# Designing a minibinder against a DUF2793 protein

The target is a DUF2793 domain-containing protein from Gammaproteobacteria, possibly just one domain of it. Its binding site combines an exposed strand edge, neighboring loops and a charged helix face.

Target sequence: MPAKQEPNIGINYGWAGGESGINLQLDENWRAIGALLQLSVLSRTTDIPASPVEGDRYIVPVGATGNWSGHDGKLARYIEGAWELYTPLKGWEVWVWDENQLYRHDGTGWKLPGDLYSQYVDDAAAASGGVPVGGLYVDSVAGGLKVRLT

Starting minibinder, 92 residues: DKVYRITARHKDDPNKEAEIKFHVEEDGDDEYIVKAIDIEKGNKTLIIEVDKKIPKKDKKKSFLKVLKEIANTGMLKKRGFDVDDYDYDLNN

All structures and outcomes here come from computation, not experiment. Substitutions are always in the binder, and each round is compared with the parent sequence, the best design so far.

Initially, binder strand 4 pairs with the target backbone at W83 and L85. Strand 3 lies by target N67 and H71, while helix 2 meets target R31, E80 and E84.

## Strand 4 and its neighbors

Round 1 changes I to H at position 47 and E to H at 49, both in strand 4. Relative to the parent sequence, this makes an equivalent predicted binder. Both histidines hydrogen-bond to target N67, and H47 trades packing on target H71 for W68 and W83. Losses elsewhere, including a backbone bond to target T87, may offset this.

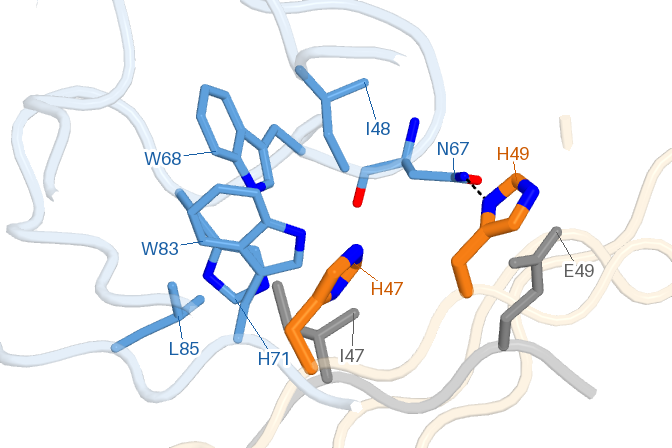
I to H at 47 and E to H at 49 near target N67, W68 and W83, with old side chains gray, new ones orange and target residues blue. In every panel, a dashed line is a polar contact in that particular model; the text follows the consensus of the predictions, so the two can differ.

Round 2 tries N to I at loop position 43 and T to L at 45 in strand 4: probably a wash. I43 adds packing on target G10 but loses the backbone bond to T87. L45 packs on target L85 but, lacking a hydroxyl, gives up the bond to K74.

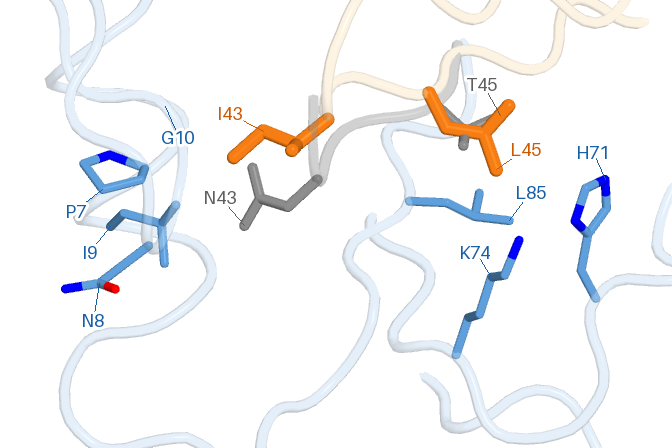
N to I at 43 and T to L at 45, near target I9, H71 and L85.

Given A to G at 36 in strand 3 and K to R at 59 in helix 1, the round 3 variant is expected to surpass the parent sequence. R59 has no lasting target contact. G36 mostly withdraws from target N67, which now bonds to the backbone of binder K35. Removing a methyl may allow that approach, though neither substitution is tested alone. Both carry forward.

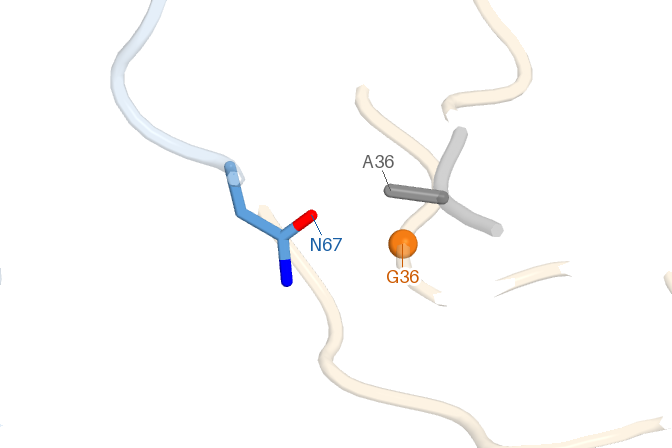
A to G at 36, beside target N67.

Round 4 changes K to I at 44 in strand 4 and G to I at loop position 80, leaving predicted binding level. Position 44 loses its bond to target G10 and salt bridge to E28, packing instead on E84 and Y86. Compensation may come from I80, against target L24, Q25 and E28, and binder K41, which takes over the bridge.

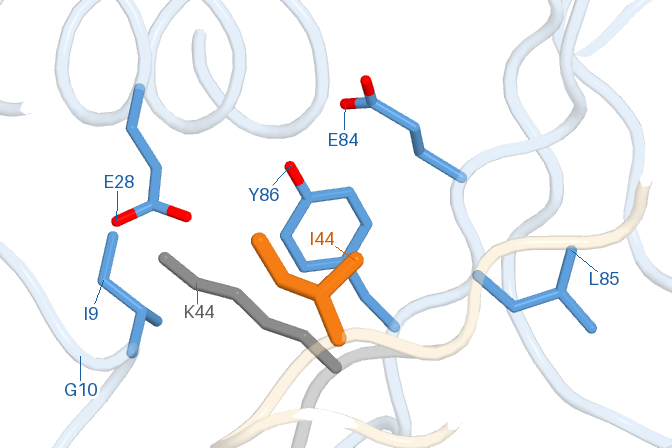
K to I at 44, near target E28, E84 and Y86.

## Helix 2 and the flanks of the paired strand

Round 5 brings E to D at 49 and K to M at 78 in helix 2: probably no change. D49 hydrogen-bonds to target N67. M78 replaces a salt bridge to target E80 with packing and keeps its backbone bond to R31, suggesting that this charge is dispensable here.

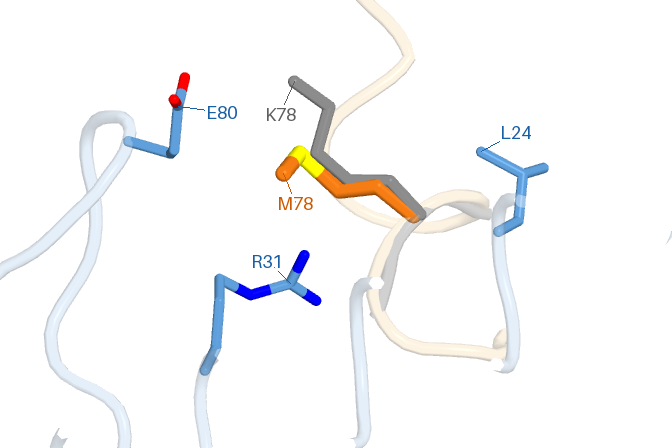
K to M at 78, near target R31 and E80.

With K to R at 44 and L to I at 76 in helix 2, round 6 is expected to equal the parent sequence. Arginine preserves lysine's contacts, including the bridge to target E28, and adds a bond to the target I9 backbone. Neither residue at 76 holds on to the target.

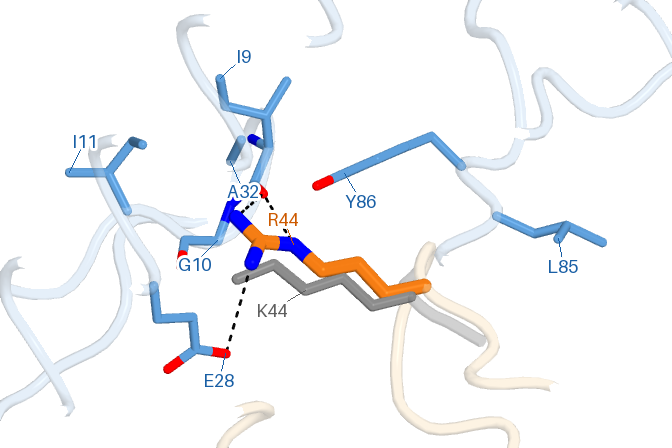
K to R at 44, near target I9, G10 and E28.

Round 7 changes N to A at 43 and E to P at 49, making a better predicted binder. Position 43 goes from grazing the target to no lasting contact, P49 only brushes it, and binder L46 gains packing on target A82. These contacts explain little, though proline may stiffen the strand. Both substitutions join the parent sequence.

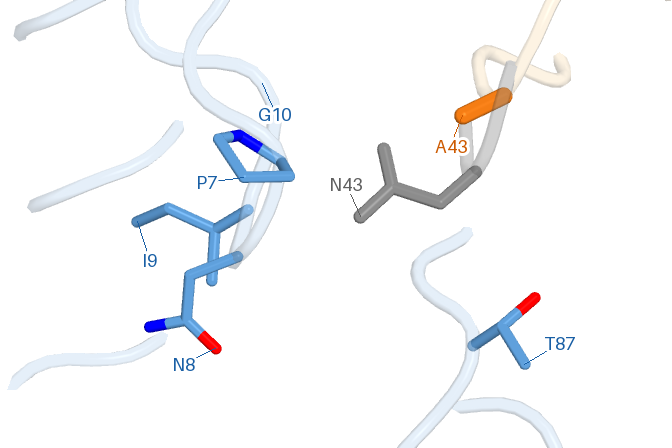
N to A at 43, near target I9 and T87.

Round 8 tries K to M at 78 and R to M at neighboring 79: probably a severe impairment. M78 retains only packing, on target R31 and E84. M79 loses arginine's bonds to the backbone of target I79 and E80 and its salt bridge to E84. Since round 5 tolerates M78, position 79 is the likelier cause.

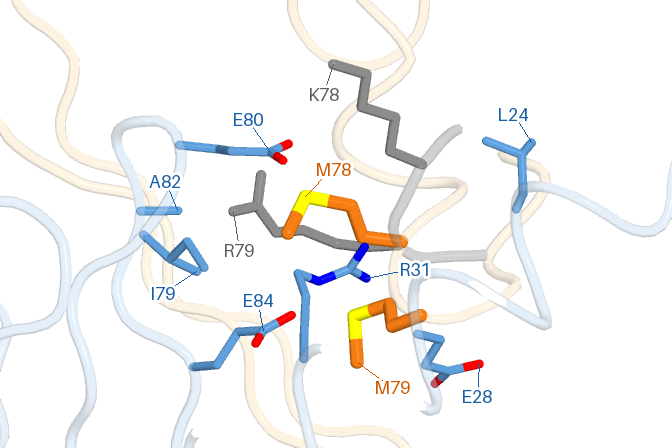
K to M at 78 and R to M at 79, near target R31, E80 and E84.

Given K to R at 21 in strand 2 and K to R at 44, round 9 should match the parent sequence. R21 merely grazes target H71. R44 keeps the bridge to target E28 and reaches the backbone of I9 and G10, again without predicted benefit.

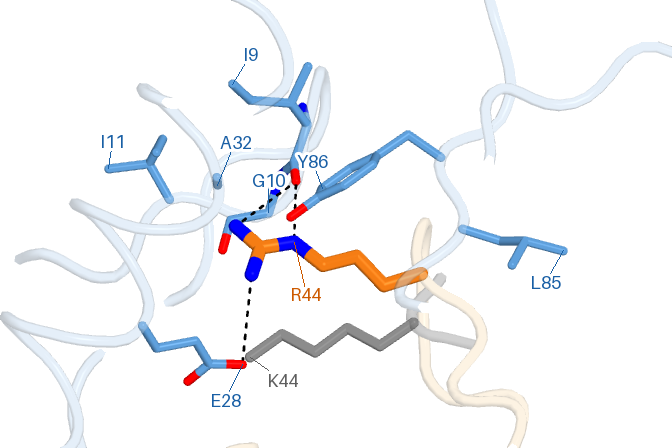
K to R at 44, near target G10, E28 and Y86.

Round 10 changes E to L at 31 in strand 3 and L to Y at 46 in strand 4, and predicted binding improves. Position 31 stays off the target. Tyrosine leaves target A82 to pack on E84 and hydrogen-bond to E28, which leucine cannot do. Binder K41 also bridges to target E28, and binder H23 packs on N67. Y46 is the plausible contributor, but is not isolated. Both substitutions are kept.

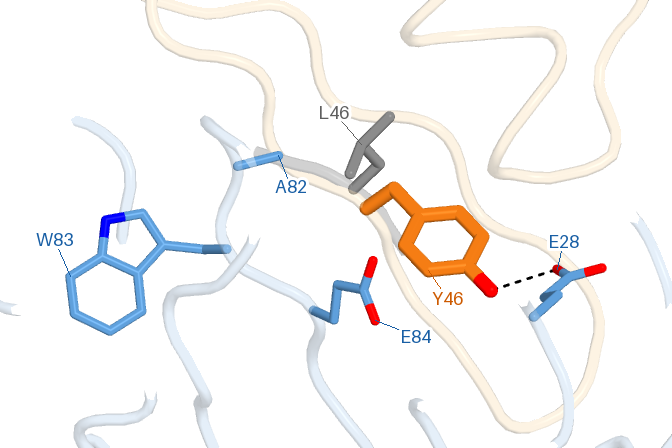
L to Y at 46, near target E28, A82 and E84.

## Strand 3 and the charged contacts

Round 11 tries K to R at 35 in strand 3 and P to A at 49: a probable impairment. R35 retains the backbone bond to target N67, while A49 no longer brushes G81 and A82. The K41 bridge and binder A43's backbone bond to target T87 disappear, perhaps because the strand shifts without proline.

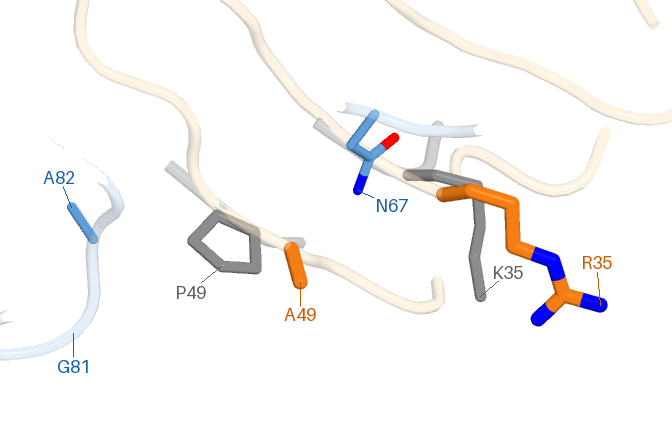
P to A at 49 and K to R at 35, near target N67, G81 and A82.

With K to R at 78 and R to N at 79, round 12 is expected to fall far short of the parent sequence. R78 preserves lysine's contacts. The short, neutral N79 bonds to target R31 but loses I79, E80 and E84, again suggesting a need for arginine's reach and charge.

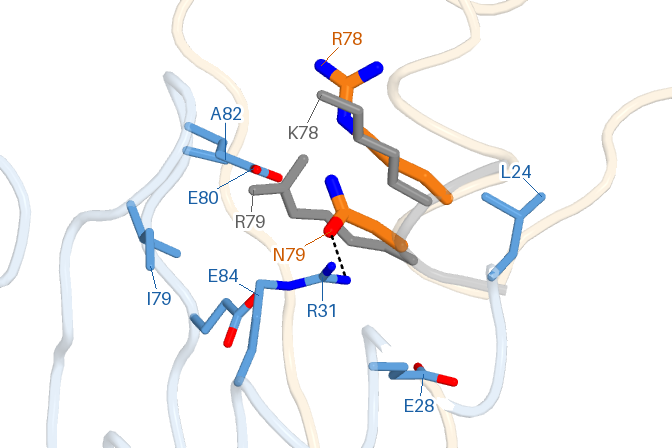
R to N at 79 and K to R at 78, near target R31, E80 and E84.

Round 13 changes K to R at both 41, in strand 3, and 44, giving an equivalent predicted binder. Both keep their salt bridges to target E28. R44 adds hydrogen bonds but leaves target Y86, so the longer side chains seem to bring no net gain.

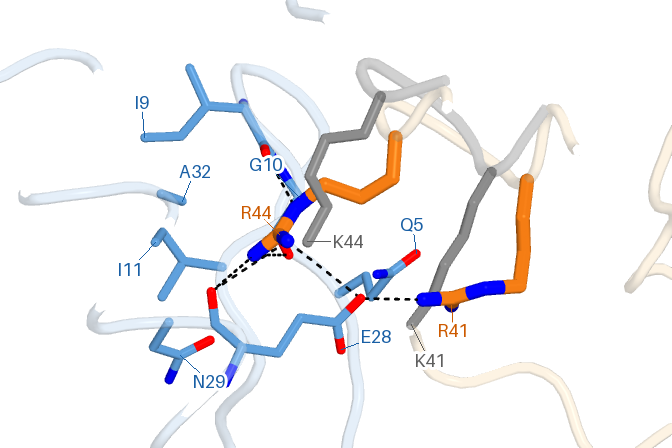
K to R at 41 and 44, near target I9, G10 and E28.

Round 14 tries I to Y at 47 and K to E at 78: probably a large impairment. Y47 broadens its packing to target I48, W68 and W83, but binder H23 and K35 lose target N67. E78 puts a negative charge beside target E80 and loses the bond to R31. Either crowding or repulsion could be responsible.

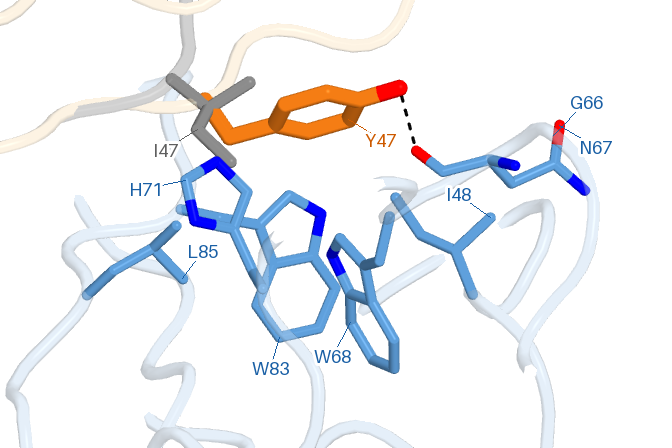
I to Y at 47, near target N67, W68 and W83.

Given K to L at 35 and K to Q at 44, round 15 is expected to bind far more weakly than the parent sequence. In the parent, these lysines bond to target N67, G10 and E28. The variant has no reliable modelled placement, so its contacts cannot explain the result.

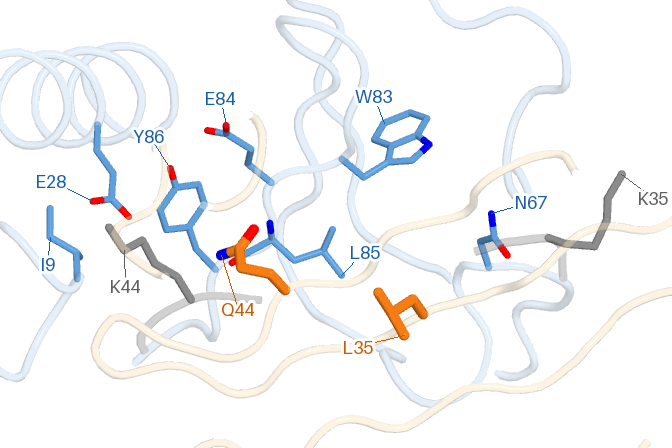
K to Q at 44 and K to L at 35, overlaid on the earlier design's pose near target E28, N67 and Y86.

Round 16 changes T to W at 45 and M to F at 75 in helix 2, making a much poorer predicted binder. W45 keeps threonine's contacts with target H71 and L85, while position 75 moves from target G81 to E80 and A82. Bonds to target G10 and T87 vanish, suggesting that the added bulk displaces the binder.

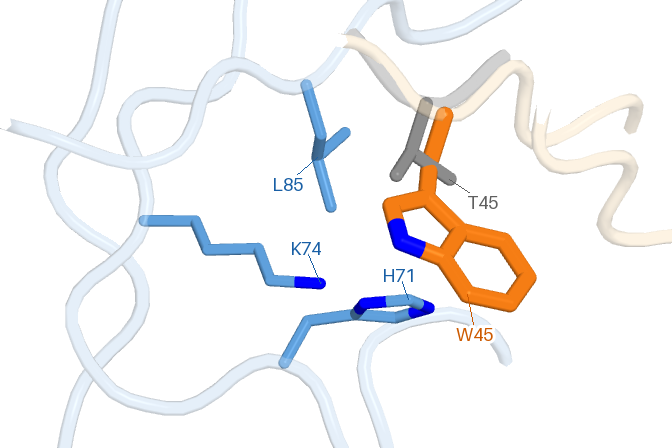
T to W at 45, near target H71, K74 and L85.

Round 17 tries K to G at 41 and K to R at 78: probably a steep decline. Glycine cannot bridge to target E28 and may loosen strand 3, as nearby A43 loses target I9 and T87. R78 still bridges to target E80 but loses the backbone bond to R31. Blame cannot be apportioned.

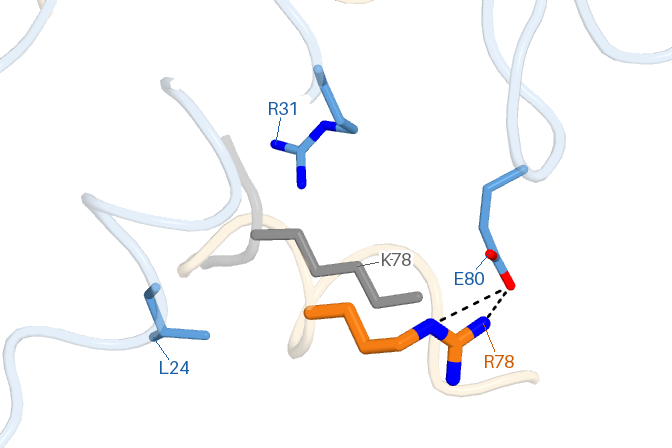
K to R at 78, near target R31 and E80.

With K to E at both 35 and 44, round 18 is expected to fall far below the parent sequence. E35 loses the backbone bond to target N67. E44 turns attraction to target E28 into likely repulsion, and the K41 bridge also disappears.

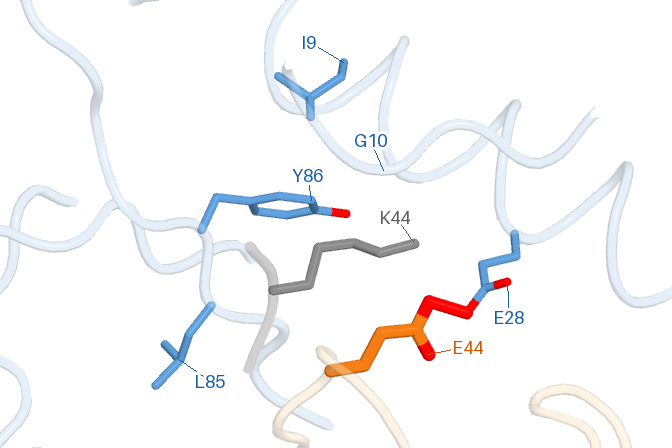
K to E at 44, near target G10, E28 and Y86.

## The whole interface

The best design comes from round 10 and carries L31, G36, A43, Y46, P49 and R59. It is predicted to bind far better than the start, with a confidently modelled interface.

Final sequence: DKVYRITARHKDDPNKEAEIKFHVEEDGDDLYIVKGIDIEKGAKTYIIPVDKKIPKKDRKKSFLKVLKEIANTGMLKKRGFDVDDYDYDLNN

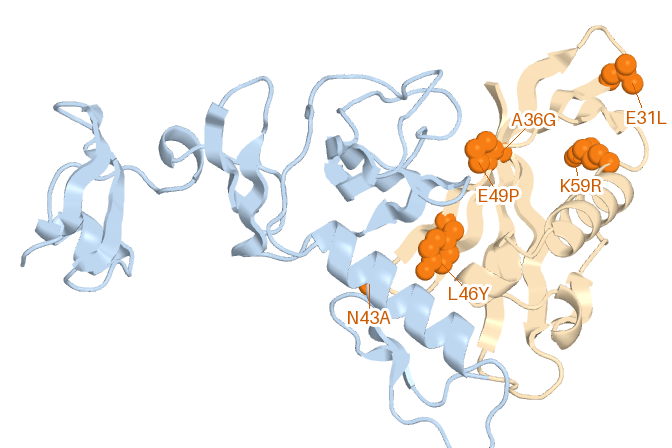
The final complex, target pale blue and binder pale orange, with side chains that differ from the start as orange spheres.

The predictions favor backbone pairing of binder positions 43, 45 and 47 with target T87, L85 and W83. Modest side chains suit 45 and 47, whereas variants with tryptophan or tyrosine there fare badly, although always with a second substitution. Glycine at 36, alanine at 43 and proline at 49 accompany predicted gains, as does a bond from the backbone of 35 to target N67.

Around target E28, the predictions favor lysine or arginine at binder 41 and 44 and tyrosine at 46. Isoleucine at 44 is tolerated alongside I80. In helix 2, they favor arginine at 79, reaching target I79, E80 and E84, and lysine at 78, with methionine tolerated on an earlier parent. They argue against replacing binder R79 with a neutral residue, removing the side chain at 41, or placing acidic residues opposite target E28 and E80.